Designing a minibinder against a bacterial deazaflavin-dependent oxidoreductase

A phenylalanine on a loop, with an arginine close by, marks the binding site on this target, a bacterial deazaflavin-dependent oxidoreductase of the nitroreductase family. The surrounding surface mixes hydrophobic side chains with positively charged ones.

Target sequence: MSHTPKPRAGADDALAKIVTKDWFRTVAPKVIPPMHKAMNKLTRGRFVPGAGLVLYTTGAKSGKRRETPLEAVPSSNGSWVVVGSNFARESHPAWTGNLIAHPECEILVRGRTTPATATLLEGEAREEGWQEALAHFGGWQAYTGITDRHFRIFRLTPHYG

The binder has 79 residues and forms two helices joined by a loop.

Starting sequence: SEEEERLEEAEEEQYDVVIFRYKELIQHLYEAFGGDPEDDDYTLDELLEDIKQMFELAAAFIEAIIELFKIWIKLAAVR

All structures and outcomes described here are computed, and none has been confirmed by experiment. Mutations always refer to the binder, and each candidate is compared with the working design, the best one up to that point.

K23Y+L29N leaves predicted affinity about the same. In the first helix, binder Lys23 gives up a salt bridge with target Glu71, while the tyrosine packs against target Glu71, Phe137 and Trp140, perhaps an even trade. Binder Asn29 still touches target Phe24. The starting sequence remains the working design.

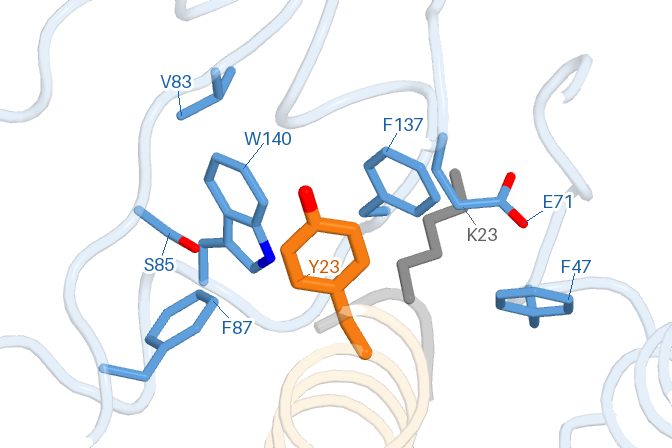
K23Y near target Glu71, Phe137 and Trp140, with the old side chain in gray, the new one in orange and target residues in blue. The close-ups each come from a single predicted structure, whose polar contacts are dashed; some don't hold up in repeat predictions, and the text doesn't count them.

D40S+E56D+F61W also makes little difference to predicted binding. In the second helix, binder Trp61 reaches target Met35 as well as Met39, and in the loop Ser40 makes a backbone hydrogen bond to target Lys17. Binder Asp56 has no stable partner, and Gln53 loses target Arg89, which may offset the additions. The mutations are dropped.

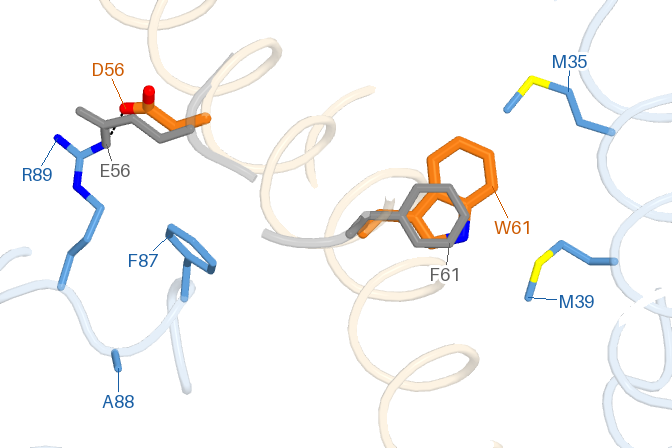
F61W and E56D with target Met35, Met39, Phe87, Ala88 and Arg89.

With F33L+P37L, predicted affinity is essentially unchanged. Binder Leu33 only grazes target Thr20 and Phe24, where the larger ring had packed, and Leu37 keeps target Lys21 but loses Ile18. This packing around the end of the first helix seems dispensable, but neither mutation is kept.

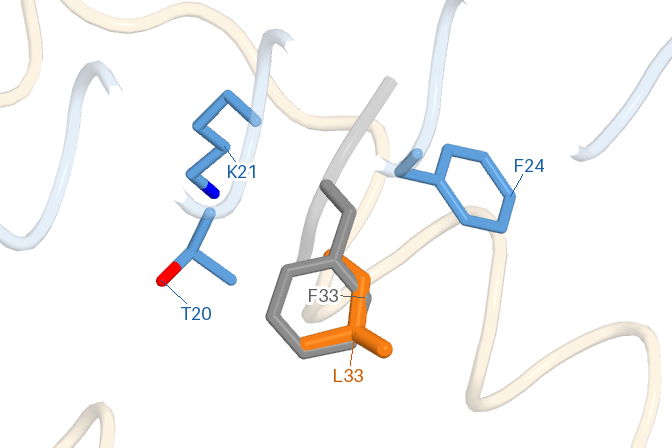
F33L beside target Thr20, Lys21 and Phe24.

G35E+D39T+Y42D+T43D brings neither a predicted gain nor a loss. In the binder loop, Glu35 takes over the salt bridge to target Arg66 from position 39, where threonine offers a hydrogen bond. Binder Asp42 loses the tyrosine's packing against target Lys17 and Lys21, and Asp43 sits near the like charge of target Asp13. The original loop stays.

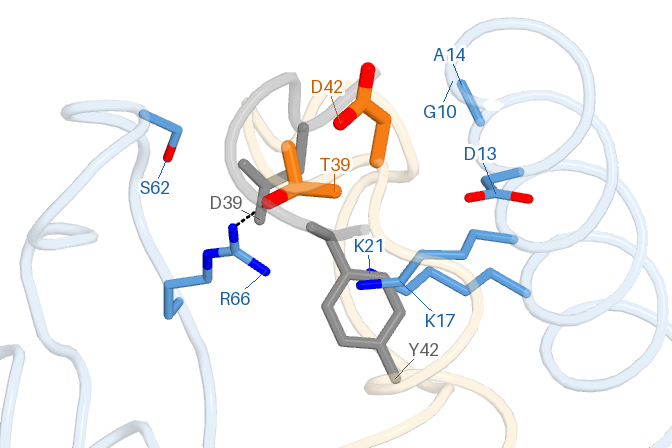
D39T and Y42D with target Asp13, Lys17, Lys21 and Arg66.

E11Q+I19L+E31L+A60S is predicted to destabilize the complex. Binder Glu31, late in the first helix, had hydrogen bonded to the backbone of target Ala94 and Trp95, which a leucine side chain cannot do. Binder Gln11 loses the salt bridge to target Arg44, and the binder shifts. Since Leu19 keeps the old contacts and Ser60 has none, the lost polar interactions are the likelier cause.

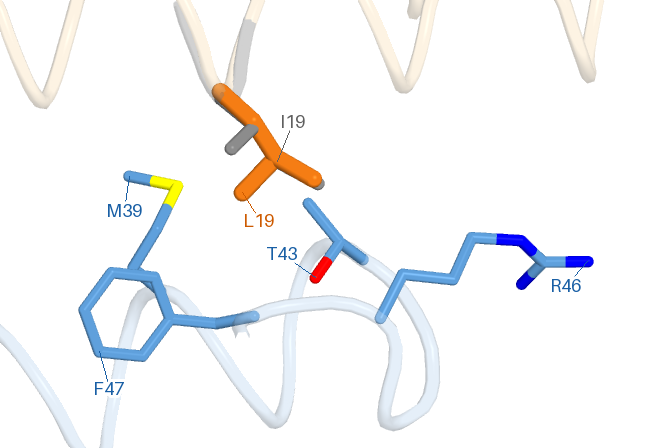
I19L with target Met39, Thr43, Arg46 and Phe47, the old binder laid onto the new pose.

E11V+D41E increases predicted affinity. In the binder loop, Asp41 had rested against target Lys61 and Ser62, and the longer glutamate forms a salt bridge with that lysine. Binder Val11, however, gives up the salt bridge to target Arg44, so the contacts explain the gain only in part. Both mutations enter the working design.

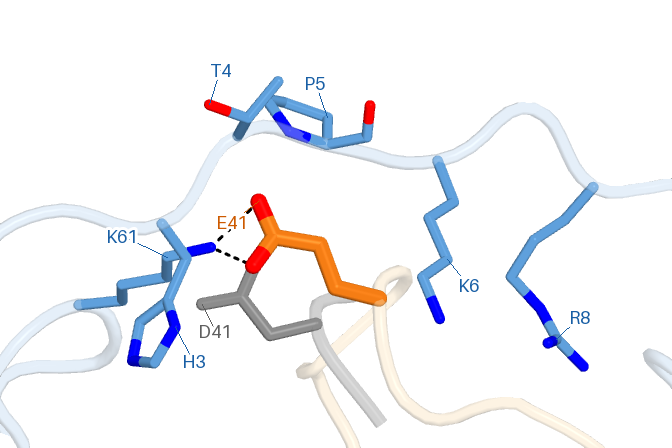
D41E with target Lys6, Arg8 and Lys61, the old binder laid onto the new pose.

Predicted binding is far weaker with Y22D+L47K. Binder Tyr22 had lain among target Met35, His36, Met39 and Phe47 while hydrogen bonding to the histidine, and binder Leu47 had touched target Ala16 and Val19. The candidate cannot be placed reliably, so its contacts are unknown. Putting charges into these largely hydrophobic spots is a plausible cause.

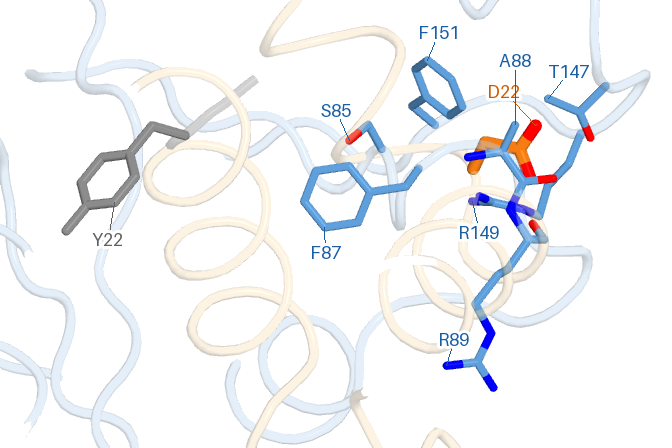
Y22D with target Ser85, Phe87 and Arg89, the variant laid onto the earlier design's pose.

E12L+F20V+E31K+L47N gives a large predicted loss. The replaced residues had supplied a salt bridge to target Arg46, packing against target Phe137 and Tyr143, a hydrogen bond to target Trp95 and contact with target Ala16 and Val19, respectively. No dependable arrangement of the complex emerges, and the blame cannot be divided among the mutations.

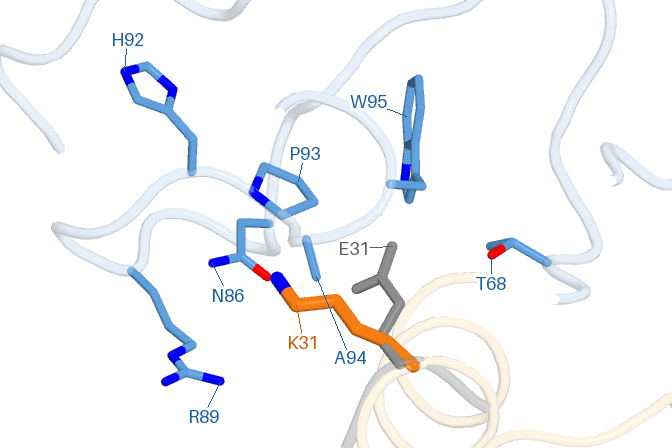
E31K near target Pro93, Ala94 and Trp95, the variant laid onto the earlier design's pose.

Y15F+E31H+Y42I is expected to reduce affinity. Binder Phe15 preserves the packing against target Thr43 and Arg46, but His31 hydrogen bonds to target Asn86 in place of Trp95, and Ile42 loses target Thr20. The salt bridge from binder Glu41 to target Lys61 also disappears. The result adds to the suspicion that position 31 needs its glutamate.

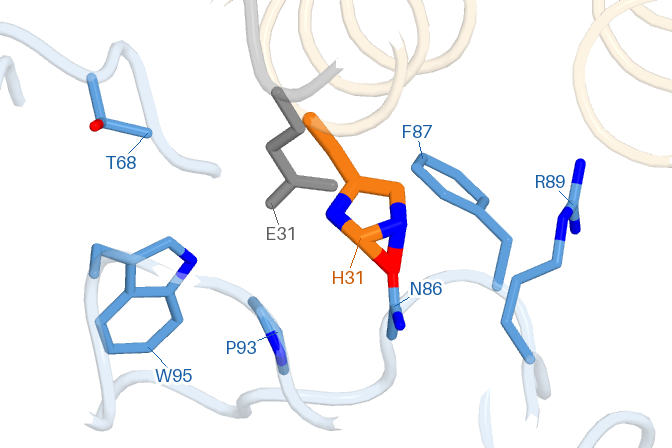
E31H among target Asn86, Pro93 and Trp95.

Q27M+H28F+Q53F is predicted to stabilize the complex. The binder shifts, and Met27 lies against target Glu71, Phe87, Phe137 and Trp140, where glutamine had met Leu70 and Phe87. Binder Phe28 keeps the histidine's contact with target Phe87, the loop phenylalanine, while Phe53 packs against that ring, which glutamine had only brushed, and against target Arg89. Surrounding an aromatic ring with nonpolar groups from both helices probably outweighs the salt bridges lost by binder Lys23 and Glu41. All three mutations are carried forward.

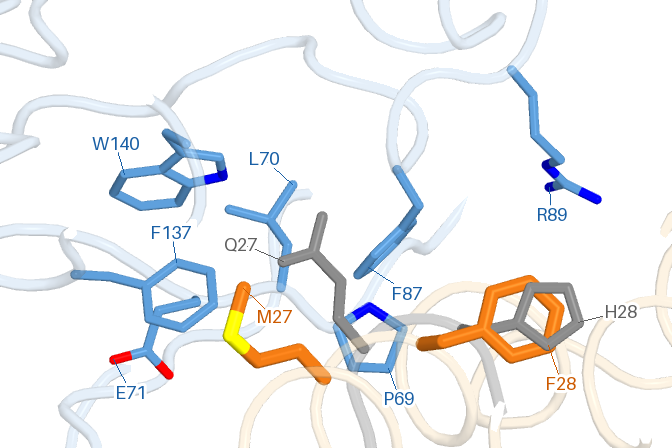
Q27M and H28F with target Glu71, Phe87, Phe137 and Trp140.

With L29K+D40R+F53R, predicted affinity decreases sharply. Binder Arg53 only skims target Phe87 and Arg89, and Arg40 loses the aspartate's salt bridge to target Lys64. Both put positive charge where the target is already positive, which may explain why the binder moves. Binder Lys29 still contacts target Phe24, but Met27 parts from target Phe137 and Trp140.

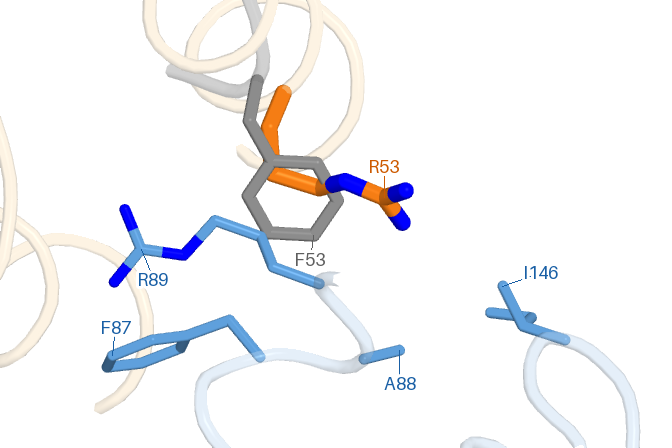
F53R near target Phe87, Ala88, Arg89 and Ile146.

E31S+F33Q+D36Y+L44H makes predicted binding much weaker. Binder Ser31 lacks the glutamate's hydrogen bond to target Trp95, presumably being too short, and Tyr36 loses contact with target Glu67. Binder Gln33 still meets target Phe24, and His44 trades target Asp13 for a hydrogen bond to Asp12. With the whole binder displaced, no single cause can be isolated.

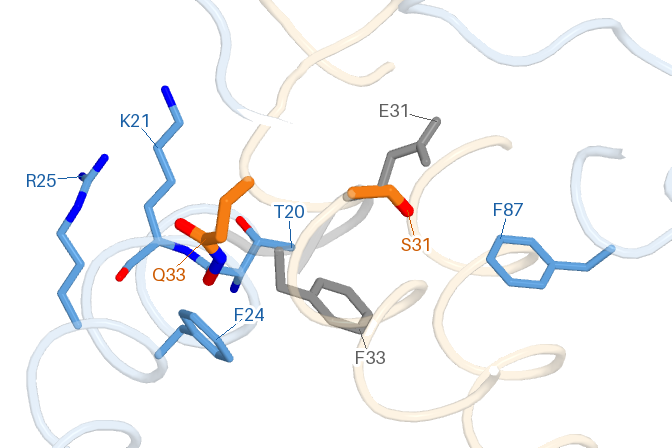
F33Q and E31S with target Lys21, Phe24 and Phe87, the old binder laid onto the new pose.

V11E+Y15M+L47Q+W72R is expected to enhance affinity. Binder Glu11 restores the salt bridge to target Arg44, and Met15 packs against target Thr43 and Arg46 as tyrosine did. Binder Gln47 retains only target Thr20. Binder Arg72 replaces packing against target Leu42 with a hydrogen bond to its backbone, despite the nearby positive charge of target Arg44. All four mutations join the working design.

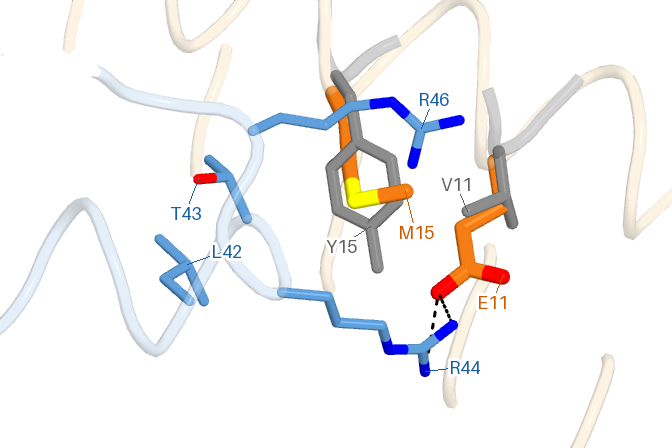
Y15M and V11E beside target Leu42, Thr43, Arg44 and Arg46.

F28W+D40E+E41F+F53L is predicted to destabilize the complex severely. Binder Trp28 and Leu53 keep their predecessors' partners, but Glu40 loses target Lys64, and Phe41 loses target Ser62 and Arg66. The binder shifts, and its Glu31 no longer hydrogen bonds to target Trp95. Release of the acidic loop is a reasonable explanation, and keeping the charge at position 40 does not preserve its salt bridge here.

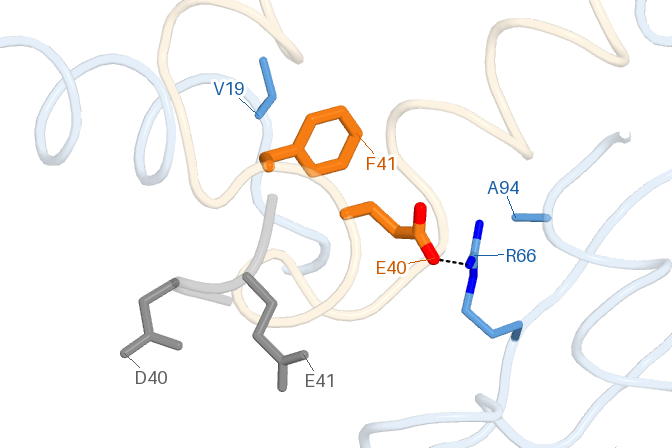
E41F and D40E with target Val19, Arg66 and Ala94, the old binder laid onto the new pose.

M27F+D40W+Y42D+F61V yields a predicted loss. Binder Phe27 misses target Trp140, which the flexible methionine reached, and Trp40 exchanges the salt bridge with target Lys64 for packing against Lys21. Binder Asp42 and Val61 lose touch with target Lys21 and Met39, respectively. Each mutation removes something, so the cost may be shared.

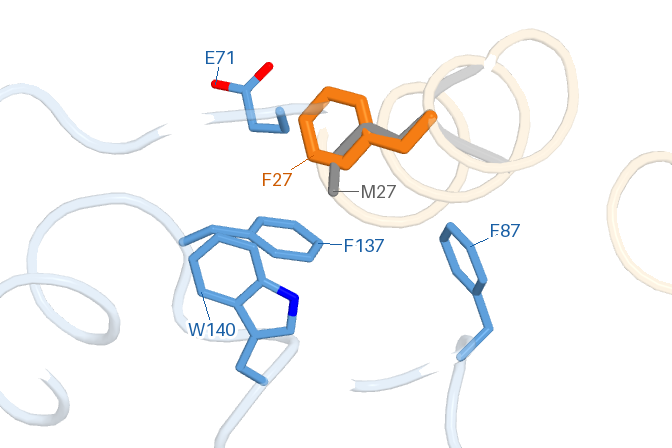
M27F among target Glu71, Phe87, Phe137 and Trp140.

V18S+F28M+Q47V is expected to reduce affinity greatly. Binder Ser18 hardly reaches target Met39, where valine had packed, and Val47 loses target Thr20. Binder Met28 still touches target Phe87, but the binder repositions and its Met27 leaves target Phe137 and Trp140. Smaller side chains may have removed the support for that arrangement.

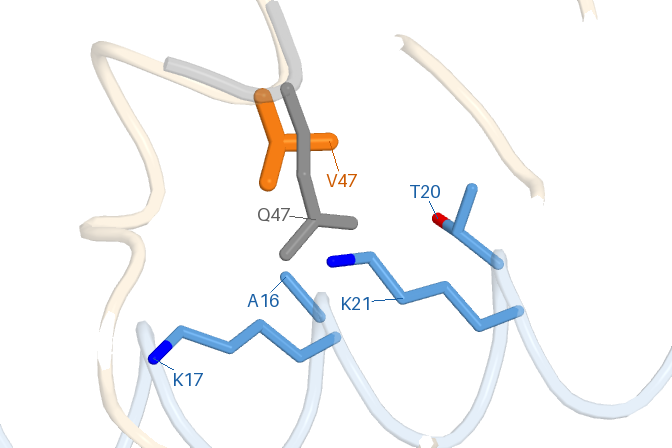
Q47V near target Ala16, Lys17, Thr20 and Lys21.

M15Y+Q47L+R72W leaves predicted binding about level. Binder Tyr15 keeps target Thr43 and Arg46, Leu47 regains target Ala16 and Lys17, and Trp72 again lies against target Leu42. This undoes all of V11E+Y15M+L47Q+W72R except the glutamate, suggesting that its salt bridge supplied much of that gain. The earlier gain with E11V+D41E may therefore have come from the loop mutation, or from a different context. The working design is retained.

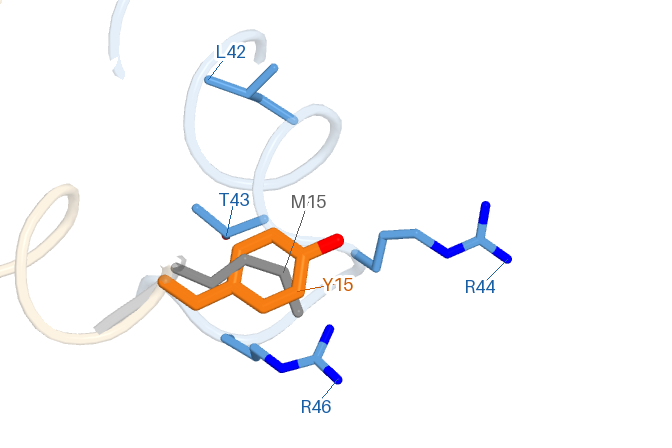
M15Y beside target Leu42, Thr43, Arg44 and Arg46.

The best design overall carries Y15M+Q27M+H28F+D41E+L47Q+Q53F+W72R, and its predicted binding is far stronger than that of the starting design.

Final sequence: SEEEERLEEAEEEQMDVVIFRYKELIMFLYEAFGGDPEDDEYTLDEQLEDIKFMFELAAAFIEAIIELFKIRIKLAAVR

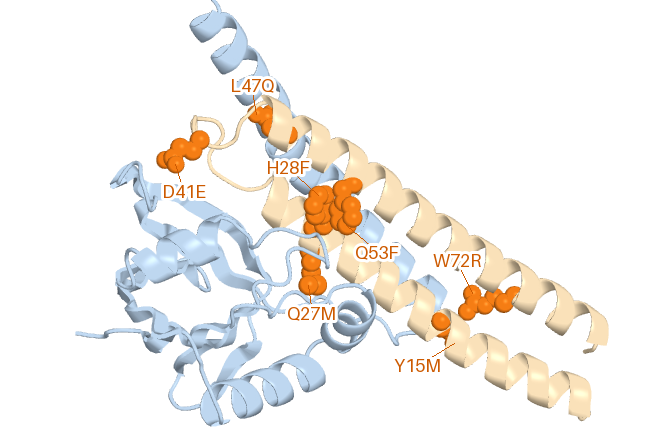
The final complex, with the target in pale blue, the binder in pale orange and side chains that differ from the start as orange spheres.

The predictions favor a binder that surrounds target Phe87 with nonpolar side chains: a flexible methionine at position 27 that also reaches target Phe137 and Trp140, and phenylalanines at 28 and 53. They also favor keeping binder Val18, Tyr22 and an aromatic residue at 61 against the target helix bearing Met39, with the tyrosine hydrogen bonded to target His36.

Around this packing, the predictions favor acidic side chains. Binder Glu31 hydrogen bonds to target Trp95, and every candidate that replaces it has weaker predicted binding. Binder Glu11 and Glu12 pair with target Arg44 and Arg46, while binder Asp39, Asp40 and Glu41 meet the basic patch of target Lys21, Lys64 and Arg66. There is more freedom at binder positions 15, 47 and 72, where methionine, glutamine and arginine together serve about as well as tyrosine, leucine and tryptophan.

The changes to avoid, as inferred from mutations made in groups, are positive charge at binder positions 40 and 53, loss of the loop's salt bridges, replacement of Glu31, and small or charged residues in place of those covering target Met39.